Researcher: An arginine stands out on a strand of the target, a bacterial cupin, where a designed nanobody is modelled to sit.

The target sequence is MKKRKTPKKPGRAARKPPPGKPSAGKKPSTSDPLLAPIEGADRRSVGGVRIDILRAGNGRIKRVVYPPGFRWSTHMKPMVGTSLCMHAHVGFLARGRIRGEYGDGCAYEFAAPRALVIEPGHDGWVVGDEPAVLIQFDAEDETARQFGLPEEHRHARA

The starting binder is QVQLVESGGGSVQAGGSLRLSCAASGSISSILALGWFRQAPGKEREGVAALLTVFGGSYYANSVKGRFTVSLDNAKNTVYLQMNSLKPEDTALYYCAAWTGENFRLLSEDGVDYWGQGTQVTVSA

Computed backbone of the complex, before any changes:
Amino acid sequence: MKKRKTPKKPGRAARKPPPGKPSAGKKPSTSDPLLAPIEGADRRSVGGVRIDILRAGNGRIKRVVYPPGFRWSTHMKPMVGTSLCMHAHVGFLARGRIRGEYGDGCAYEFAAPRALVIEPGHDGWVVGDEPAVLIQFDAEDETARQFGLPEEHRHARA
Amino acid sequence: QVQLVESGGGSVQAGGSLRLSCAASGSISSILALGWFRQAPGKEREGVAALLTVFGGSYYANSVKGRFTVSLDNAKNTVYLQMNSLKPEDTALYYCAAWTGENFRLLSEDGVDYWGQGTQVTVSA
Repeated sequence: MKKRKTPKKPGRAARKPPPGKPSAGKKPSTSDPLLAPIEGADRRSVGGVRIDILRAGNGRIKRVVYPPGFRWSTHMKPMVGTSLCMHAHVGFLARGRIRGEYGDGCAYEFAAPRALVIEPGHDGWVVGDEPAVLIQFDAEDETARQFGLPEEHRHARA
Repeated sequence: QVQLVESGGGSVQAGGSLRLSCAASGSISSILALGWFRQAPGKEREGVAALLTVFGGSYYANSVKGRFTVSLDNAKNTVYLQMNSLKPEDTALYYCAAWTGENFRLLSEDGVDYWGQGTQVTVSA
């Protein structure tokens, strides 16, 4: 039997939009260069996250827009199936604030503008009501190795 | 439609290495993740390794961590499984898998949209 899930219909409460994503029902702002379309980019959306991808030699340059309320363990973990995000993030946080925790309890917080490195083995989330815009450099499955990062963050102290 | 074709299986002694390949063709821009499963005789098919094509990152079953590496060649649309330090319990029919919808879980058969035909790996003691 095919699973037919009727999506929740948005048409019940047109006059009283709930709090949350402020861009619902609005035209995208063309005055914000951090969110405007990127010529030549391959555009994807996964787990509520918008990603624009440009190939760069052996790797990629990505603009990743995390919406307010995004948390990896809520929005990506059900698809990925691991306890923590095992992708390394190397890039520049151009807007917003993110916080996260590694499996050993170490925590991080970055506020734009900030160059950053987040090692594999983290849960991360957006702080506040603005989206986080992260410009990332990666090599898909080779990102940690190509940047000389560990396969997983560890604090090996007794 | 996505087609997946595995190759590179064979026989090897314990401690040896093999490299499996899976060439993807068709609607490959729809692929969100690629991975490898295996089925030993008399056992359930189990996830081995996978990678997310959009976000990046590679993921492994505990039984193969440190020995197997999954990788992607975007120019050839080919995912590889490098298998080192092979053990007799790695003997299985190995399958390539693709996920195109968001309703899936890596290393689980749930939500796998396309399967390859399988390639046999036999590791002798």

Modeller: Every structure and outcome here is a computed prediction, with no laboratory measurement behind it.

Researcher: In the binder's CDR2, Phe55 lies against target Val46, Val49, Ile51 and Met76. What does F55R do?

Modeller: It scores below the starting design, and no reliable pose emerges. A charged side chain probably suits this hydrophobic patch poorly.

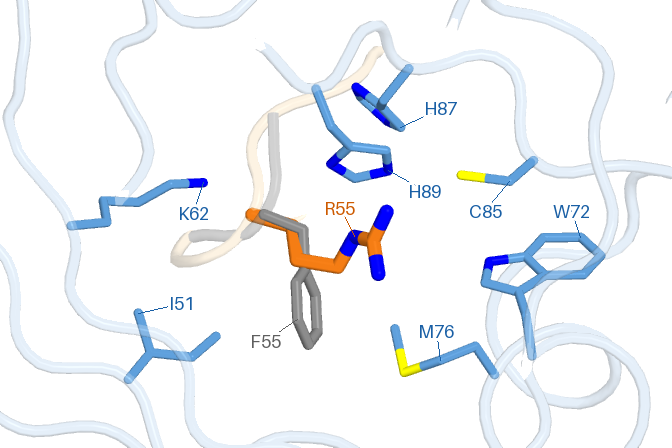
F55R near target Ile51, Lys62 and Met76, with the old side chain gray, the new one orange and target residues blue. These views use one predicted model apiece and draw its polar contacts as dashes; the description keeps to bonds found in a majority of the models.

Researcher: And E102L? Glu102 in CDR3 touches target Val46 and Met79 and hydrogen-bonds to the Gly47 backbone.

Modeller: This also ranks lower than the start. Its pose is uncertain, but leucine's side chain cannot make that hydrogen bond, which may be the cost.

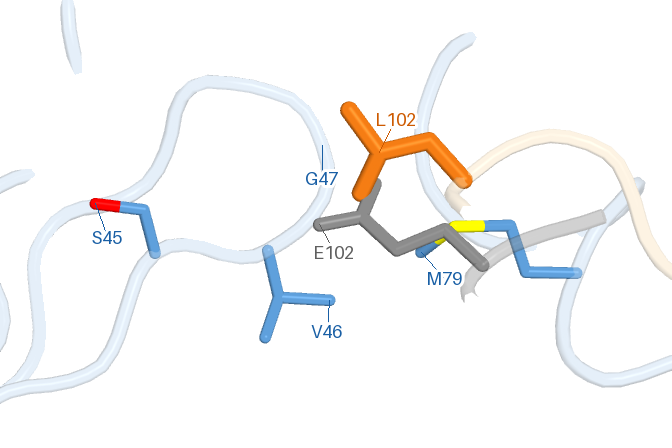
E102L beside target Val46, Gly47 and Met79.

Researcher: I28L and S30R change CDR1 residues that have no lasting target contact. How do they fare?

Modeller: Predicted binding is stronger, so both enter the best design so far. Neither new residue holds a contact either, leaving the gain unexplained and the credit unassigned.

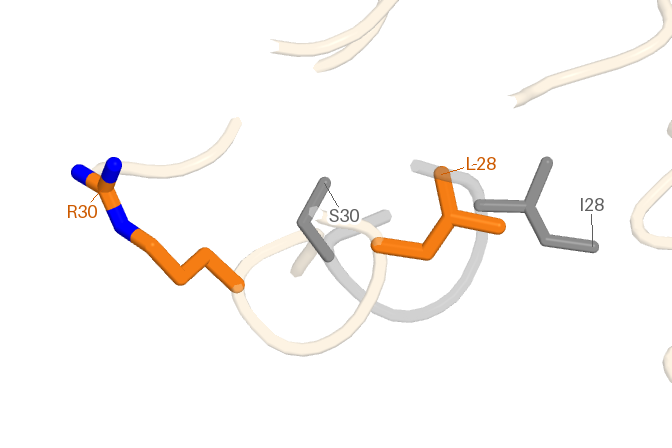
I28L and S30R, with no target residue near enough to draw.

Researcher: Binder Thr53 hydrogen-bonds to target Arg60 through its backbone. What about T53Y?

Modeller: It ranks far higher and is carried forward. Tyr53 keeps that bond, adds one to target Asp42 and rests against target Ile53. The binder's Leu28 backbone gains a bond to target Arg44, while its Val54 loses one to Arg60. Tyrosine's ring and hydroxyl probably reach a strand surface that threonine is too short for.

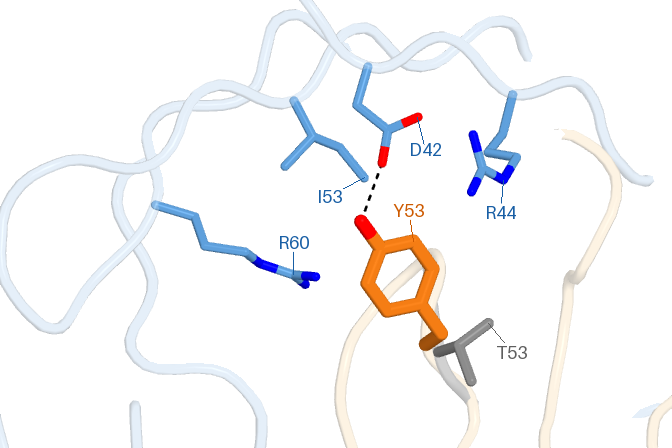
T53Y among target Asp42, Arg44, Ile53 and Arg60.

Researcher: Suppose F55M comes with L106I. Phe55 occupies the hydrophobic patch, while Leu106 in CDR3 touches target Val80 and bonds to Met79, backbone to backbone.

Modeller: That variant scores far below the best design so far. Ile106 keeps leucine's contacts, but Met55 loses target Val49 and a backbone bond to His87. This pairing alone cannot show which substitution is responsible.

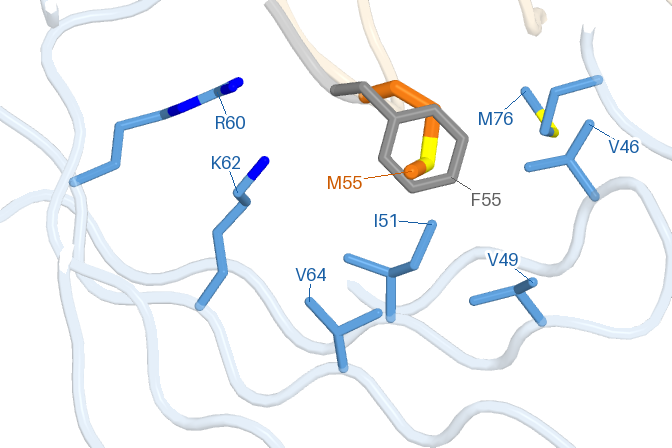
F55M near target Val46, Val49, Ile51 and Met76.

Researcher: Leu32 in CDR1 leans on target Arg44 and Val46. What happens with L32Y?

Modeller: It ranks about level, so leucine stays. Tyr32 trades Val46 for a hydrogen bond to the target's Ser45 backbone. Contacts form elsewhere with target Glu140, but binder Tyr53 loses Asp42 and Ile53 on the target. The gains and losses may cancel.

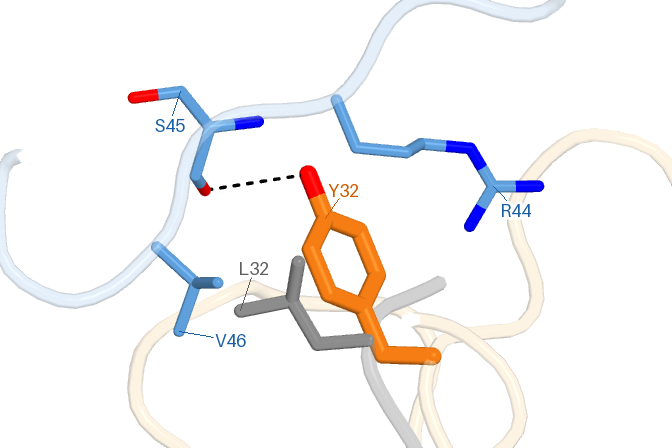
L32Y beside target Arg44, Ser45 and Val46.

Researcher: And L32Y with L106I, replacing the leucines against target Arg44 and Val80?

Modeller: The pair is inferior by the score. Tyr32 again bonds to target Ser45, and Ile106 retains its partners. Since L32Y alone is neutral, suspicion falls on isoleucine, whose branching close to the backbone may fit less well.

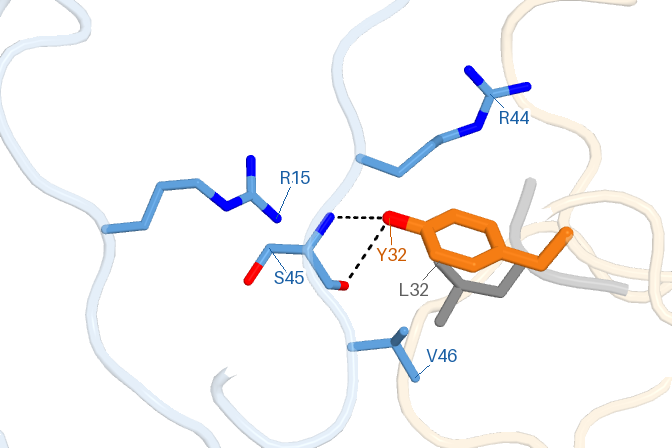
L32Y in the paired variant, near target Arg15, Arg44, Ser45 and Val46.

Researcher: What about Y53Q, replacing the binder tyrosine that meets target Asp42 and Ile53?

Modeller: Predicted binding is weaker. Gln53 keeps the backbone bond to target Arg60 and bonds to Arg44 and Glu140, but gives up both those partners. New polar contacts apparently do not compensate for the ring.

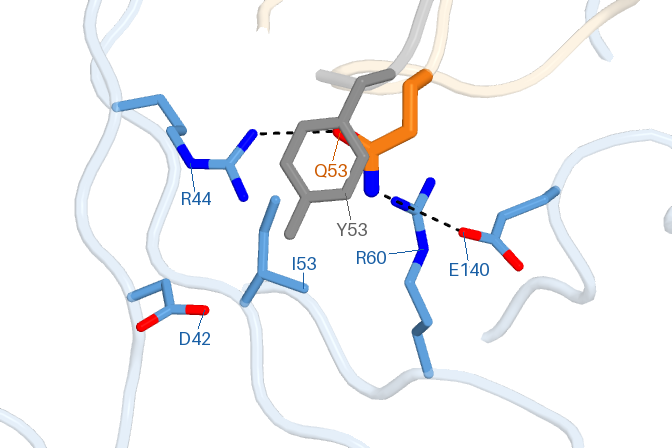
Y53Q among target Asp42, Arg44, Ile53 and Glu140.

Researcher: Binder Gly56 only grazes target Arg60, His87 and Glu140, and Leu106 sits on target Val80. How does G56S with L106A do?

Modeller: It is a poorer predicted binder. Ser56 bonds to Arg60 and touches Glu140, and Ala106 still meets Val80, but binder Phe55 loses target Val49. Serine might crowd the loop, or alanine might bury less surface; the two are not separated.

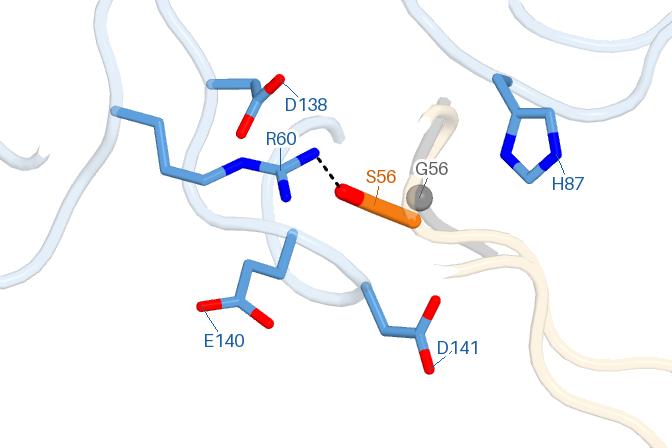
G56S near target Arg60, His87 and Glu140.

Researcher: What does F55M do alone, where phenylalanine covers target Val46, Val49, Ile51 and Met76?

Modeller: It scores about the same, and Phe55 stays. Met55 holds Val46, Ile51 and the backbone bonds to target Lys62 and His87, so a flexible hydrophobic chain seems adequate. That points to L106I, or the combination, for the earlier large drop.

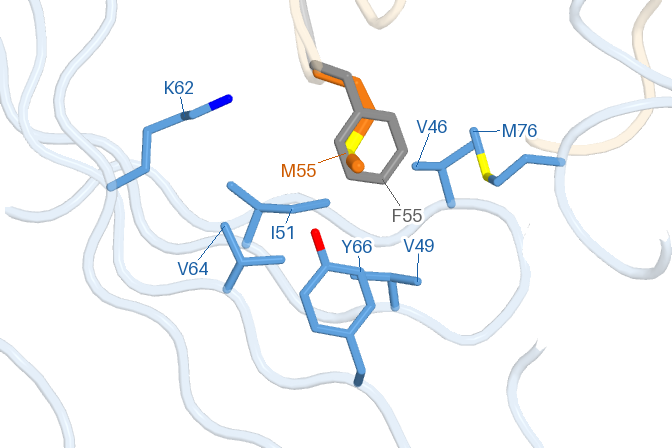
F55M alone, beside target Val46, Ile51 and Lys62.

Researcher: Consider L32F with V54A. Both old binder residues touch target Arg44, and Leu32 also reaches Val46.

Modeller: Predicted binding is far weaker. The pose shifts, Phe32 loses Val46, and binder Glu102 loses its bond to target Gly47, although Ala54 gains contacts with target Ile51, Arg60 and Lys62. Resizing both side chains around Arg44 may unseat the loops.

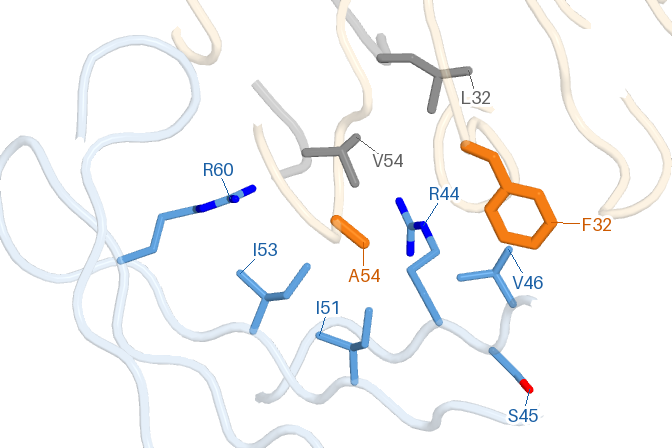
V54A and L32F around target Arg44, Val46 and Ile51.

Researcher: And L52E with Y59A? Binder Leu52 just brushes target Val80, while Tyr59 covers Val80 and Thr82.

Modeller: Together they rank far lower. Glu52 and Ala59 scarcely reach Val80, and binder Glu102 loses target Val46 and Gly47. Removing the ring and putting a charge beside a valine are both plausible causes.

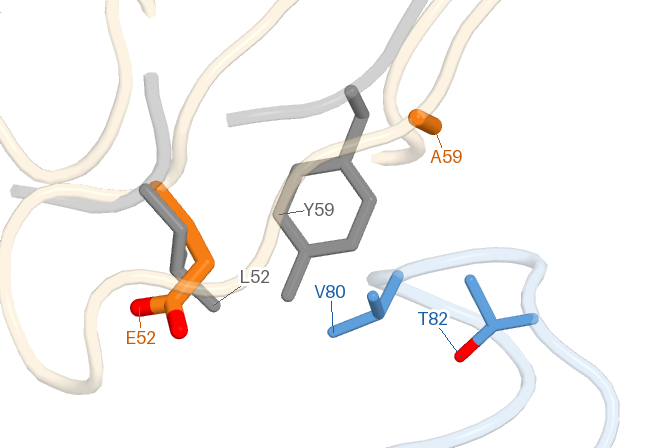
Y59A and L52E beside target Val80 and Thr82.

Researcher: What if F55E accompanies L106I, changing the residues on the target's hydrophobic patch and Val80?

Modeller: The variant scores below the best design so far. Glu55 keeps only target Met76, and Ile106 loses Val80 while holding its backbone bond. Glutamate, like arginine, probably sits badly in the patch, though L106I may contribute.

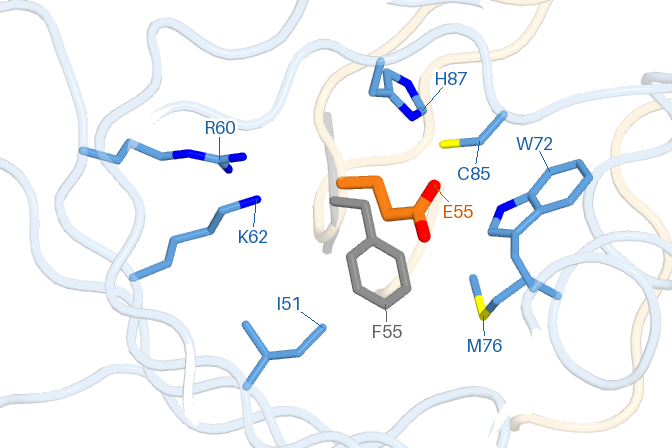
F55E near target Ile51, Lys62, Met76 and His87.

Researcher: Arg105 in CDR3 makes only glancing contact with target Pro78, Met79 and Gly81. How does R105W fare?

Modeller: It is a far poorer predicted binder. Trp105 spreads over target Lys16, Pro17, Pro18, Pro78 and Met79 and bonds to the Pro78 backbone. However, binder Tyr53 and Glu102 lose their bonds to target Asp42 and Gly47, so accommodating the bulky ring may disturb more valuable contacts.

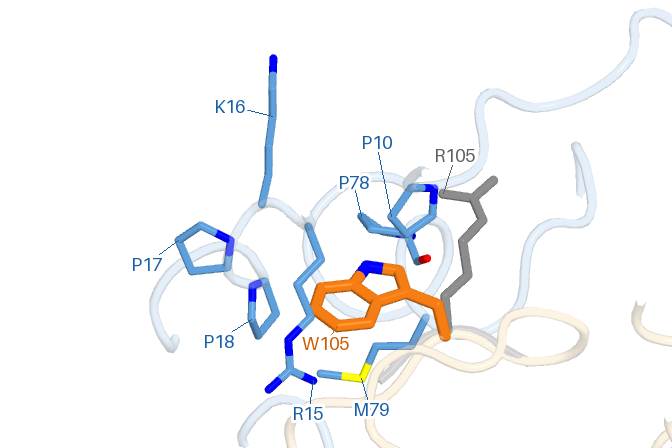
R105W near target Lys16, Pro17, Pro78 and Met79, with the old binder laid onto the new pose.

Researcher: What about L28M with L106P? These binder leucines make backbone hydrogen bonds to target Arg44 and Met79, respectively.

Modeller: The pair is far inferior by the score and cannot be placed reliably. Proline lacks an amide hydrogen and constrains the backbone, so it could break the Met79 pairing, but an effect of L28M is not excluded.

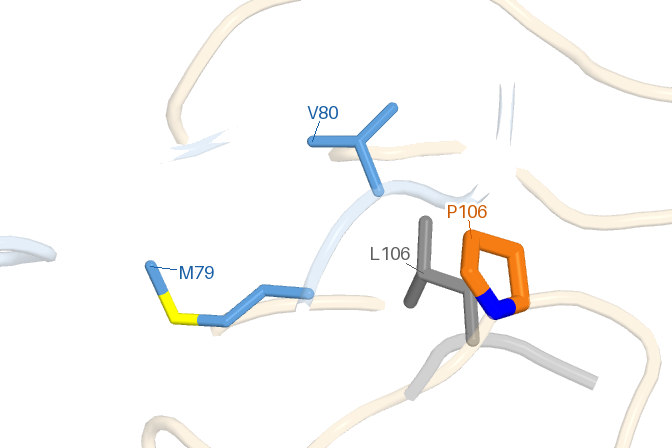
L106P beside target Met79 and Val80.

Researcher: And Y53L, where the binder's tyrosine reaches target Asp42 and Ile53?

Modeller: It ranks lower. Leu53 retains only the backbone bond to target Arg60. Hydrophobicity alone seems insufficient, since leucine, like threonine and glutamine, reaches neither of those partners.

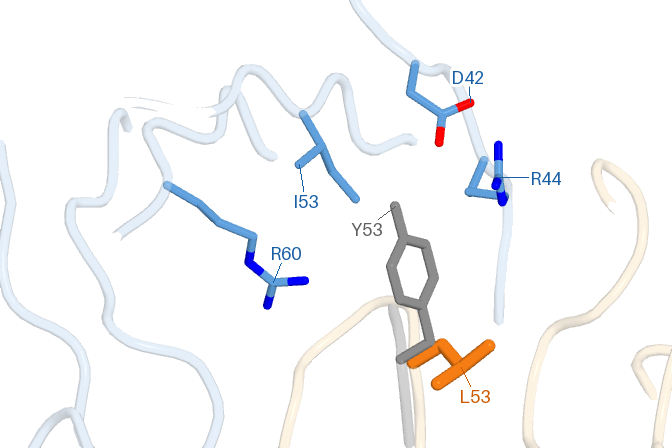
Y53L among target Asp42, Arg44, Ile53 and Arg60.

Researcher: Ser58 in CDR2 lies at the edge of contact with target Asp141. What does S58H do?

Modeller: It scores above the best design so far and is kept. His58 presses against Asp141 and hydrogen-bonds to it. Binder Val54 gains backbone bonds to target Arg60 and Lys62, while Phe55 loses its own to Lys62. Histidine probably helps by extending a hydrogen-bonding group farther toward this acidic loop.

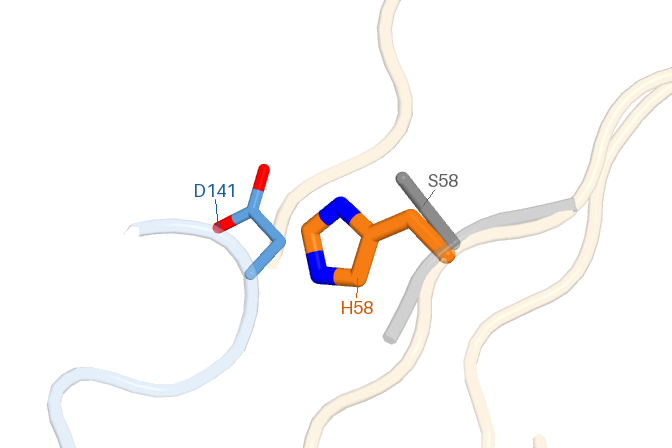
S58H beside target Asp141.

Researcher: Which design is best overall?

Modeller: The one carrying I28L, S30R, T53Y and S58H. It ranks far higher than the start, and its interface is predicted with confidence.

Its sequence is QVQLVESGGGSVQAGGSLRLSCAASGSLSRILALGWFRQAPGKEREGVAALLYVFGGHYYANSVKGRFTVSLDNAKNTVYLQMNSLKPEDTALYYCAAWTGENFRLLSEDGVDYWGQGTQVTVSA

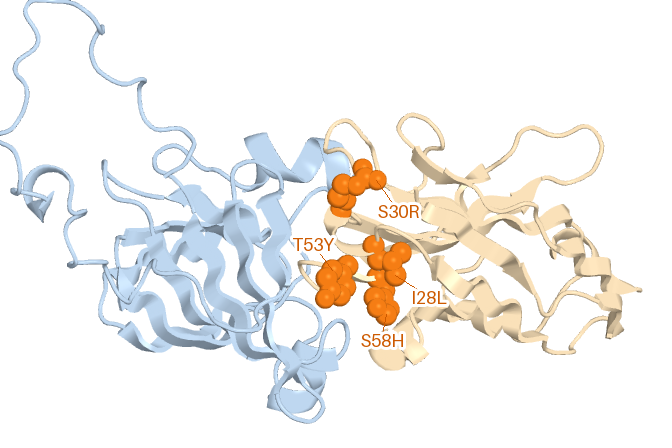
The final complex, with the target pale blue, the binder pale orange and the side chains changed from the start as orange spheres.

Researcher: What does this target want from a binder?

Modeller: The predictions favor an interface centered on CDR2: tyrosine at binder position 53 for target Asp42 and Ile53, phenylalanine or methionine at 55 for the hydrophobic patch, and histidine at 58 for target Asp141. In CDR3, they favor Glu102 bonding to the target's Gly47 backbone.

Less directly, paired substitutions support keeping binder Leu32 and Val54 around target Arg44, and binder Tyr59 and Leu106 against the target helix bearing Val80. The predictions disfavor charge at binder position 55, tryptophan at 105 and probably replacement of Leu106. Added contacts often fail to help the score when established ones are lost in exchange.